The target was a bacterial DUF2190 domain-containing protein, and the starting design was an 85-residue helical minibinder.

Target sequence: MTALTEDKQIELQDGVEKAFPVAASQKIFGGALACVNAAGYALEGSDTAALIFQGIAMNQKDNSSGANGDLDVVIRRKGLVKVILDTAITQANVGDKVYLVDDQTVDVVGETTNDILCGVIVGYIDSTHAWIDIEPAVNQAS

Starting binder sequence: SYRAFNDYYQDLYQQNRDLPGAYRMRRFLHRLGRRAKRSPEIQRYFAENPDGPERMLQAAAAYFAQFDEDLDDEGVDEFVERFFQ

In silico complex, binder last:
């Protein structure tokens, strides 16, 4: 590898949203907590080994009859999103990490099998609903 | 192990995700998996029975099929009691 010796034309994106190829046979709903699998293809979030959280799917993409990459999904990688908590919380849980259960549901530490980080609680709504910040999870890859 | 139980139900969900009630069943099985992670009784059963996680999954799915509503932690408790009679 060689350090630059002159100016480089660069291609860049702002990184707020990114298109990902969708996994074979998968359907992703708009608003879903979304991951990539070990092969790098997007699918709905779940408590499944080897998934890596990527953000929020912006639109439905139905690849149910398709091969890997036949469709792309745009995933938003920053922001606060309202999610369901499968274990009851209180205001004291603000600041706590949360982990994937499914494409709209998360749980607190110790309550999941694969511990796929998907955010940090930043707003208490009620015992089963919270605002989470997804950006720490997107940046840390589980 | 409870990890094997989790792997089995995730596979079951993926195979059947378009069927009615699949999402509700996944929620029930998630809660059962939480119980398995913490229950010495279930962990002992899995350690003593190599097919235990799969057998428990099949029994749990059959139990869930009897209901038109979501099952909570009390429903998990009743299932576990019935499973170990």
């Amino acid at each position: 590898m060689t350090a630059l010796t002159e100016d480089k034309q660069i291609e860049l994106q702002d990184g707020v949203e990114k298109a990902f190829p969708v996994a074979a046979s998968q359907k992703i709903f708009g608003g879903a907590l979304a991951c990539v699998n070990a092969a790098g293809y997007a699918l709905e979030g779940s408590d499944t080994a080897a998934l890596i959280f990527q953000g929020i799917a912006m639109n439905q993409k139905d690849n149910s009859s398709g091969a890997n990459g036949d469709l792309d999904v745009v995933i938003r990688r920053k922001g606060l999103v309202k999610v369901i908590l499968d274990t009851a919380i209180t205001q004291a849980n603000v600041g706590d990490k949360v982990y994937l259960v499914d494409d709209q549901t998360v749980d607190v530490v110790g309550e999941t099998t694969n511990d796929i980080l998907c955010g940090v609680i930043v707003g208490y709504i009620d015992s089963t609903h919270a605002w989470i910040d997804i950006e720490p999870a997107v940046n840390q890859a589980s | 192990s409870y990890r094997a139980f989790n792997d089995y139900y995730q596979d079951l969900y993926q195979q059947n995700r378009d069927l009615p009630g699949a999402y509700r069943m996944r929620r029930f099985l998630h809660r059962l998996g939480r119980r398995a992670k913490r229950s010495p009784e279930i962990q002992r059963y899995f350690a003593e029975n190599p097919d235990g996680p799969e057998r428990m999954l099949q029994a749990a799915a059959a139990y869930f099929a009897q209901f038109d509503e979501d099952l909570d932690d009390e429903g998990v408790d009743e299932f576990v009691e019935r499973f170990f009679q």

The binder sat with its first two helices against a largely acidic surface made mostly of loops. On helix 1, Y2, R3 and N6 gathered around target T113, while N6 and Q10 hydrogen-bonded to the backbone of target D47. R17, in the following loop, reached target E44. Helix 2 presented Y23, R26, R27, H30, R31, R34, K37 and R38 to a patch that included target D86, D102, D107 and E111.

All structures and effects described here were computed by comparing predicted complexes, and none was measured. Each mutant was built on, and compared with, the best design so far, called the reference.

The first mutation was R17S. The binder's arginine had formed a salt bridge with target E44 and a hydrogen bond to the backbone of target K27. With R17S, predicted binding appeared diminished. The mutant could not be placed on the target with confidence, so no new contacts could be assigned. Serine is short and uncharged, and probably could not stand in for a long polar side chain reaching out from a loop. The starting design remained the reference.

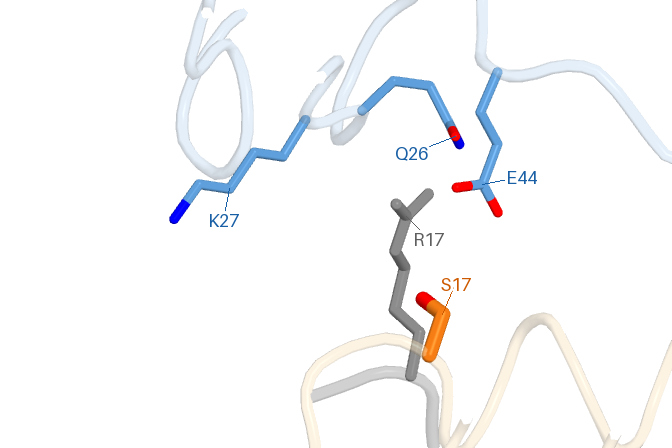
R17S laid onto the earlier design's pose near target Q26, K27 and E44, with the old side chain in gray, the new one in orange and target residues in blue. Each close-up shows one of several predicted models, with close polar atoms joined by dashes; a bond that most other predictions lack is treated as absent in the text.

E78L changed a glutamate in helix 5 of the binder that had no consistent contact with the target. The predicted outcome was essentially no change in affinity. Leucine made no steady contact either, which suggested that this position lay too far from the interface to matter much. The mutation was not kept.

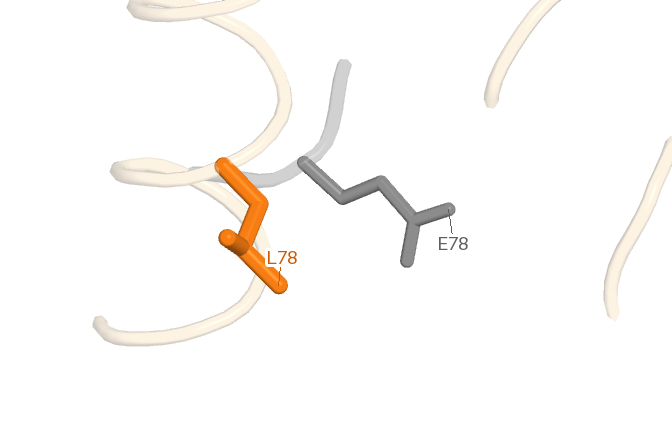
E78L, with no target residue close enough to be drawn.

D11A replaced an aspartate in helix 1 that likewise had no lasting contact with the target. The mutation likely made a tighter binder than the reference, according to the prediction. Alanine did not engage the target, so the contacts did not explain the gain. Alanine favors helices more than aspartate does, and removing a negative charge may help against an acidic surface, but both explanations are conjecture. D11A was carried forward.

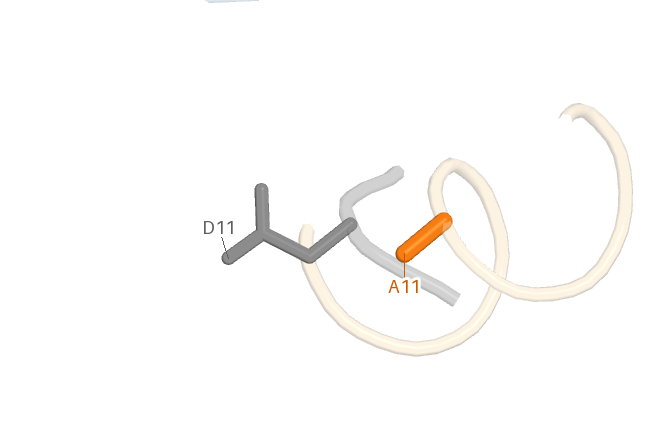
D11A, with no target residue near enough to be shown.

Y23R altered a helix 2 tyrosine that, in the reference, hydrogen-bonded to target T105. Following this mutation, predicted affinity increased greatly. The arginine formed salt bridges with target E44 and D103, and the surrounding contacts rearranged. Binder R26 also paired with target E44, while binder R17 lost a salt bridge to target D103. On helix 1, Q14 moved its hydrogen bond from target E44 to Q26, and N6 moved its own from target T113 to N114. A long, positive side chain apparently suited this cluster of carboxylates much better than a neutral ring. Y23R joined D11A in the reference.

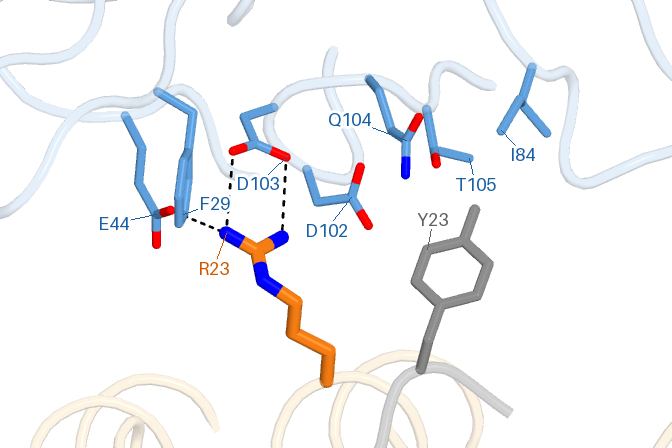
Y23R among target residues including E44, D102, D103 and T105.

R23W put tryptophan at the same binder position, in place of the arginine bridging target E44 and D103. The prediction was a steep decline from the reference. Tryptophan found no stable partner. Binder Q14 returned from target Q26 to E44, and binder R26 rested against target D102. Taken with the original tyrosine, this suggested that the site rewarded positive charge far more than aromatic bulk. R23 stayed.

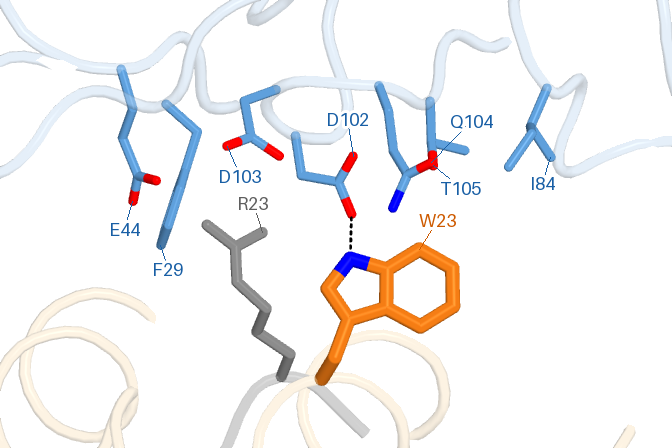
R23W beside target residues including F29, E44, D102 and D103.

K37R exchanged one basic residue for another on helix 2, where the lysine had hydrogen-bonded to the backbone of target G110 and T112. This mutant was predicted to perform far worse than the reference. Arginine instead bonded to target T113 and the backbone of target E111 and lay against target T112, while binder H30 lost its packing on target D86. Charge was preserved, so the likely issue was fit: lysine's compact amino group may have suited this loop's backbone better than a broad guanidinium. The lysine was retained.

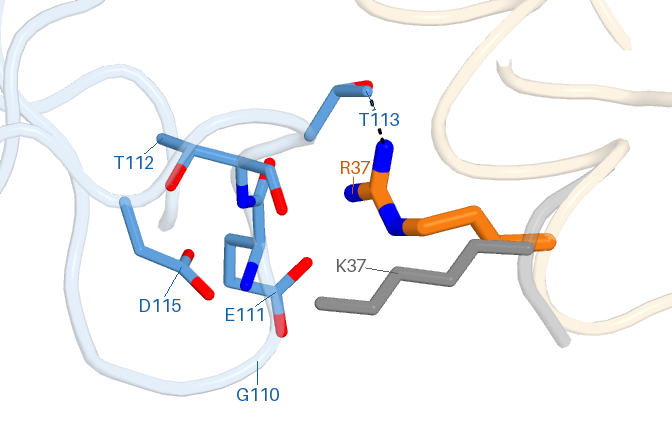
K37R next to target G110, E111, T112 and T113.

R26A truncated the helix 2 arginine that shared target E44 with binder R23. In its presence, predicted binding appeared sharply diminished, and no reliable pose emerged. Alanine has neither the reach nor the charge for a salt bridge, and R23 alone apparently could not hold this part of the interface. The mutation was discarded.

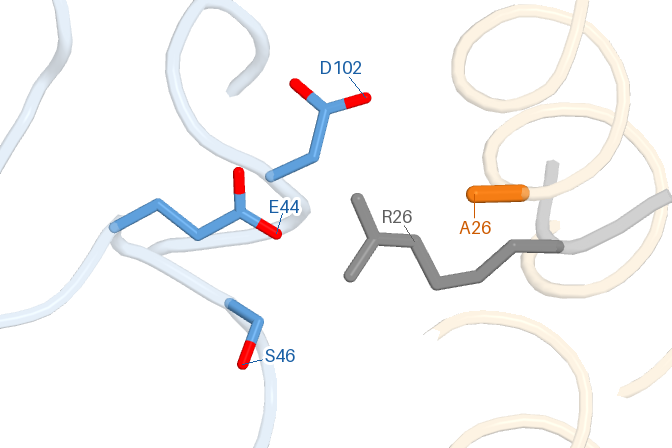
R26A with target E44, S46 and D102.

Q10N shortened a helix 1 side chain by one methylene, at a position that hydrogen-bonded to the backbone of target D47. The predicted outcome was a large loss of affinity. Asparagine kept that bond, but binder N6 lost its bond to target N114 and binder Q14 its bond to target Q26. Holding the same partner with a shorter side chain may have shifted the helix at its neighbors' expense. Q10 was left in place.

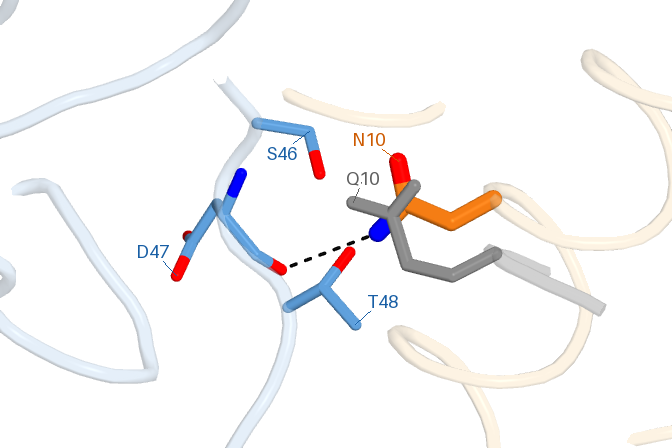
Q10N alongside target S46, D47 and T48.

Q14L, one helical turn further along, replaced the glutamine that hydrogen-bonded to target Q26. The prediction made this a much looser binder than the reference. Leucine made no persistent contact. Binder N6 switched from target N114 back to T113, and binder H30 gained a hydrogen bond to target D86, evidently without making up the loss. Leucine is similar to glutamine in size, so the missing amide was the probable cause. The reference did not change.

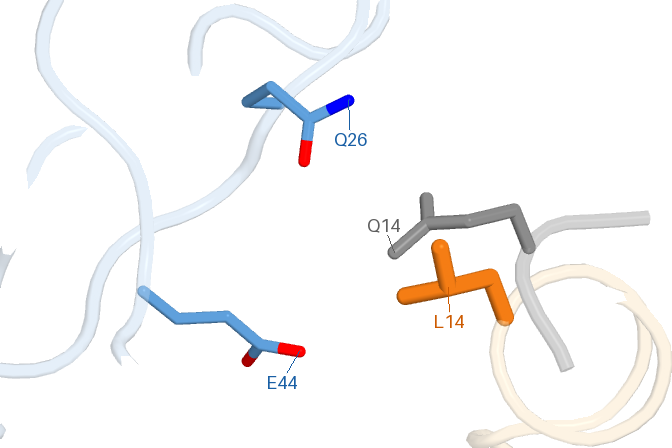
Q14L near target Q26 and E44.

L71V changed a binder loop residue that had no regular contact with the target. Predicted affinity decreased relative to the reference. Valine also stayed clear of the target, although binder R34 gained a hydrogen bond to the backbone of target D86 and binder R38 lost one to the backbone of target G110. These distant shifts offered no clear explanation, though the smaller, branched residue may have disturbed the binder's own packing. L71V was dropped.

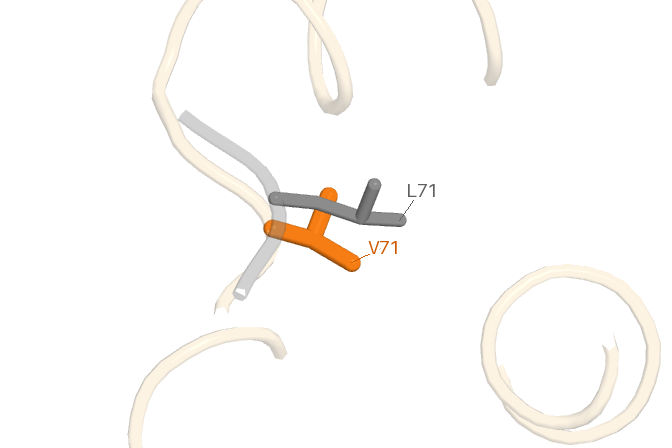
L71V, with no target residue close enough to appear.

R34Y replaced a helix 2 arginine that formed salt bridges with target D86 and D107, hydrogen-bonded to target T87 and leaned on target E111. The modelled affinity fell far below that of the reference, and the mutant had no dependable placement. Tyrosine can donate a hydrogen bond, but it presumably could not replace a positive group held between carboxylates. R34 was kept.

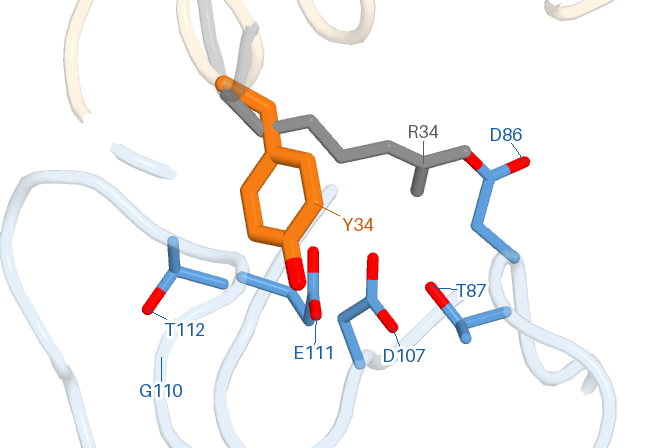
R34Y laid onto the earlier design's pose, among target residues including D86, T87, D107 and E111.

R17M returned to the binder's loop arginine, which in the current reference only grazed target Q26. Against the target, this mutant was predicted to do much worse than the reference. As with serine, the pose was uncertain. Methionine preserves much of arginine's length, so reach alone seemed insufficient. The slight contact did not account for so large an effect, but the arginine's charge may have attracted the acidic surface from a distance. The mutation was set aside.

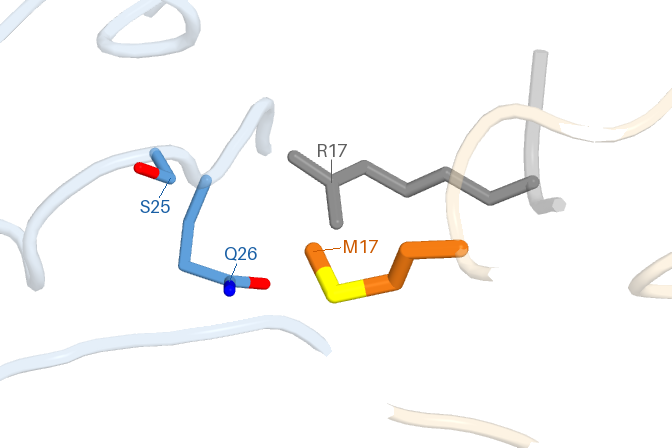
R17M close to target S25 and Q26.

R34E reversed the charge of the binder arginine that engaged target D86, T87, D107 and E111. With it, predicted binding appeared greatly weakened, and the complex could not be modelled with confidence. A glutamate here would face the target's own carboxylates and probably be repelled. Together with R34Y, this pointed to a need for positive charge at position 34, and the arginine remained.

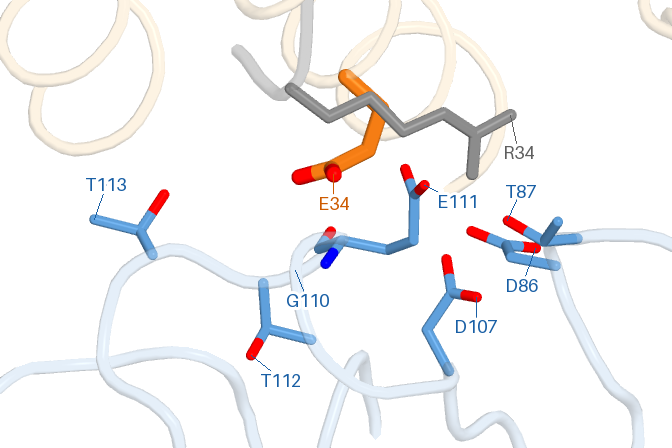
R34E amid target residues including D86, T87, D107 and E111.

H30R changed the helix 2 histidine that nestled against target D86, V101 and T112 and hydrogen-bonded to target D107. The predicted result was a major loss of affinity. The new arginine did form salt bridges with target D86 and D107, along with packing on target V101 and a bond to the backbone of target E111. However, binder R31 lost its bridge to target D86, binder R34 its bridge to target D107, and binder N6 its bond to target N114. The added arginine seemed to compete for carboxylates that already had partners, whereas the compact histidine had fitted among them. H30 stayed.

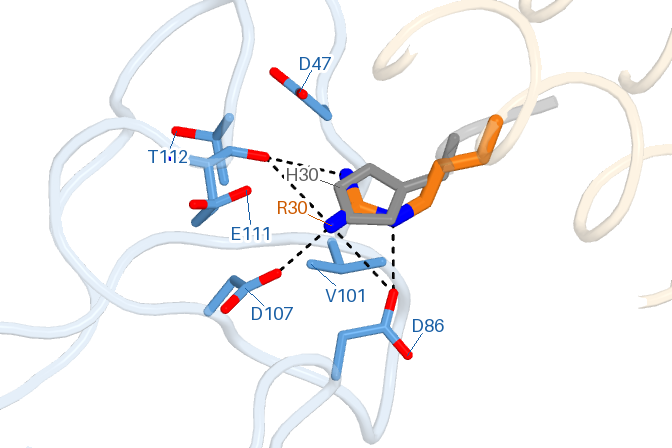
H30R surrounded by target residues including D86, V101, D107 and E111.

R27L replaced a helix 2 arginine that had begun with a salt bridge to target D86 but only brushed it in the current reference. By the prediction, this made a much tighter binder. Leucine lightly touched target D86 and V101. Binder H30 gained packing against target D107, and binder R34 bonded to the backbone of target D86, while binder R38 lost its bond to the backbone of target G110. Leucine's own contacts were too slight to explain the gain. Removing an underused charge from a row of arginines may have let its neighbors settle, with a nonpolar side chain suiting the nearby valine. R27L entered the reference.

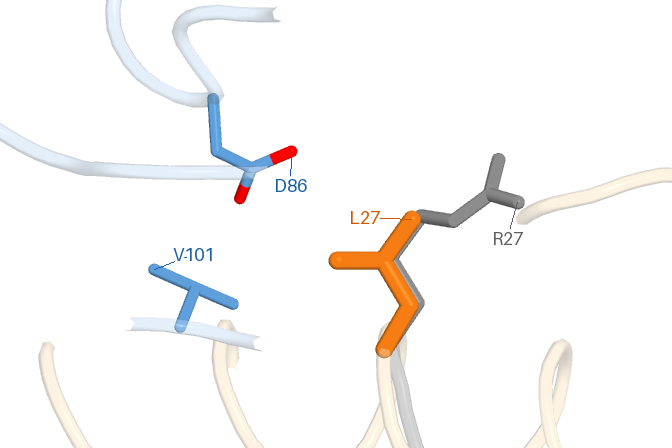
R27L beside target D86 and V101.

N6D swapped an amide for a carboxylate on helix 1, where the asparagine had packed against target T113 and hydrogen-bonded to target N114 and the backbone of target D47. Predicted affinity decreased markedly, and no trustworthy pose was found. Aspartate has nearly the same shape, but it lacks the amide's hydrogen-bond donor and would bring a negative charge close to target D47. Either change could have been responsible. N6 was retained.

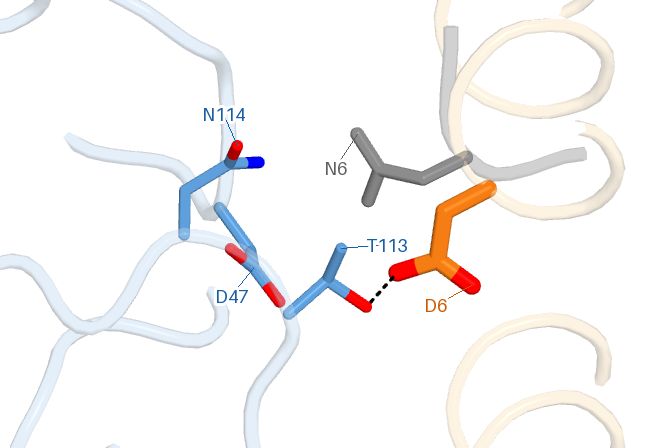
N6D with target D47, T113 and N114.

K37A removed the binder lysine that, in this reference, hydrogen-bonded to the backbone of target T112. The prediction showed a large decline from the reference. Alanine held no steady contact. Binder Q10 lost its packing on target T48, and the contacts that H30 and R34 had gained with R27L disappeared. New links from binder R3 to target N114 and from binder R34 to target E111 did not compensate. Since arginine had also fared poorly, the site seemed to call for lysine's particular reach and head group. K37A was not adopted.

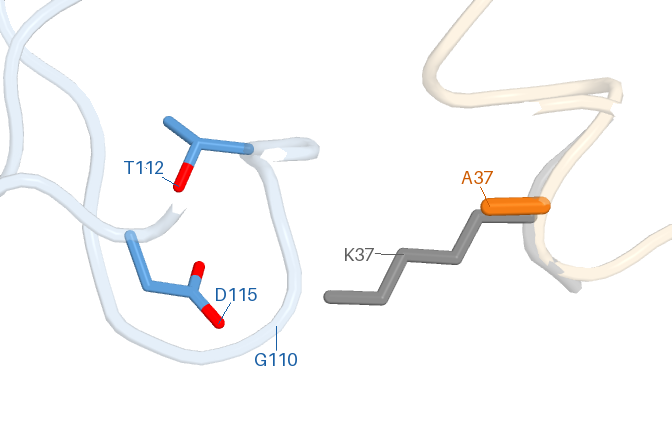
K37A near target G110, T112 and D115.

R17L replaced the binder's loop arginine, which by now hydrogen-bonded to target Q26 and the backbone of target S25. This mutant was predicted to bind far less well than the reference. Leucine merely skimmed target S25, Q26 and E44, and its side chain cannot form hydrogen bonds. Serine, methionine and leucine had all lost ground, suggesting that a long, positive hydrogen-bond donor mattered here even as its partners changed. R17 was kept.

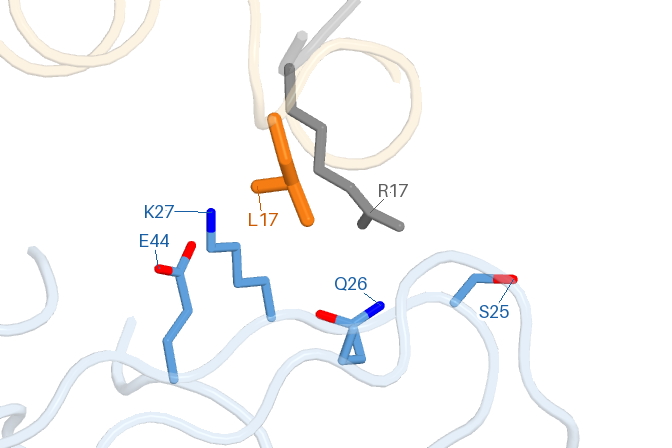
R17L next to target S25, Q26, K27 and E44.

The best design overall carried D11A, Y23R and R27L. It was predicted to bind far better than the starting design, and its interface was modelled with confidence.

Final binder sequence: SYRAFNDYYQALYQQNRDLPGARRMRLFLHRLGRRAKRSPEIQRYFAENPDGPERMLQAAAAYFAQFDEDLDDEGVDEFVERFFQ

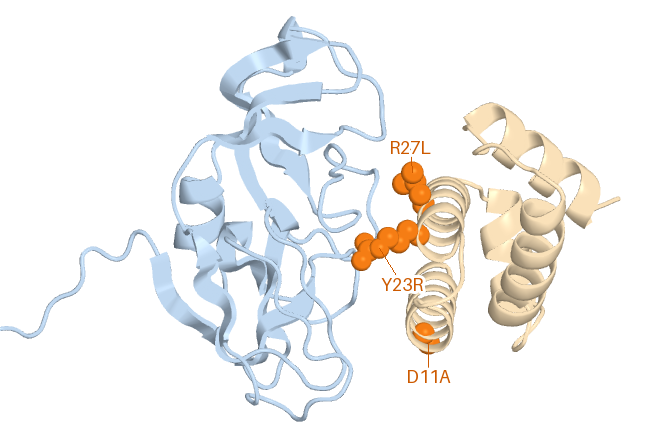
The whole final complex, with the target in pale blue, the binder in pale orange and the side chains that differ from the start as orange spheres.

For this target, the predictions favored positive charges placed where each had a useful partner. On binder helix 2, that meant R23 facing target E44 and D103, R26 facing target E44, and R34 between target D86 and D107. Binder R31 and R38 also formed salt bridges, with target D86 and E111 respectively, but were never varied. Among these charges, the models preferred a compact histidine at binder position 30, leucine at 27 near target V101, and lysine at 37 against the backbone of target T112.

On binder helix 1, they favored neutral amides of the right length: N6 and Q10 at the backbone of target D47, and Q14 at target Q26. Alanine was preferred to aspartate at position 11, and arginine to every alternative tried at 17. The changes to avoid were acidic residues at 6 or 34, aromatic rings at 23 or 34, shorter or nonpolar replacements for the well-engaged polar side chains, and extra arginines competing for carboxylates that were already paired.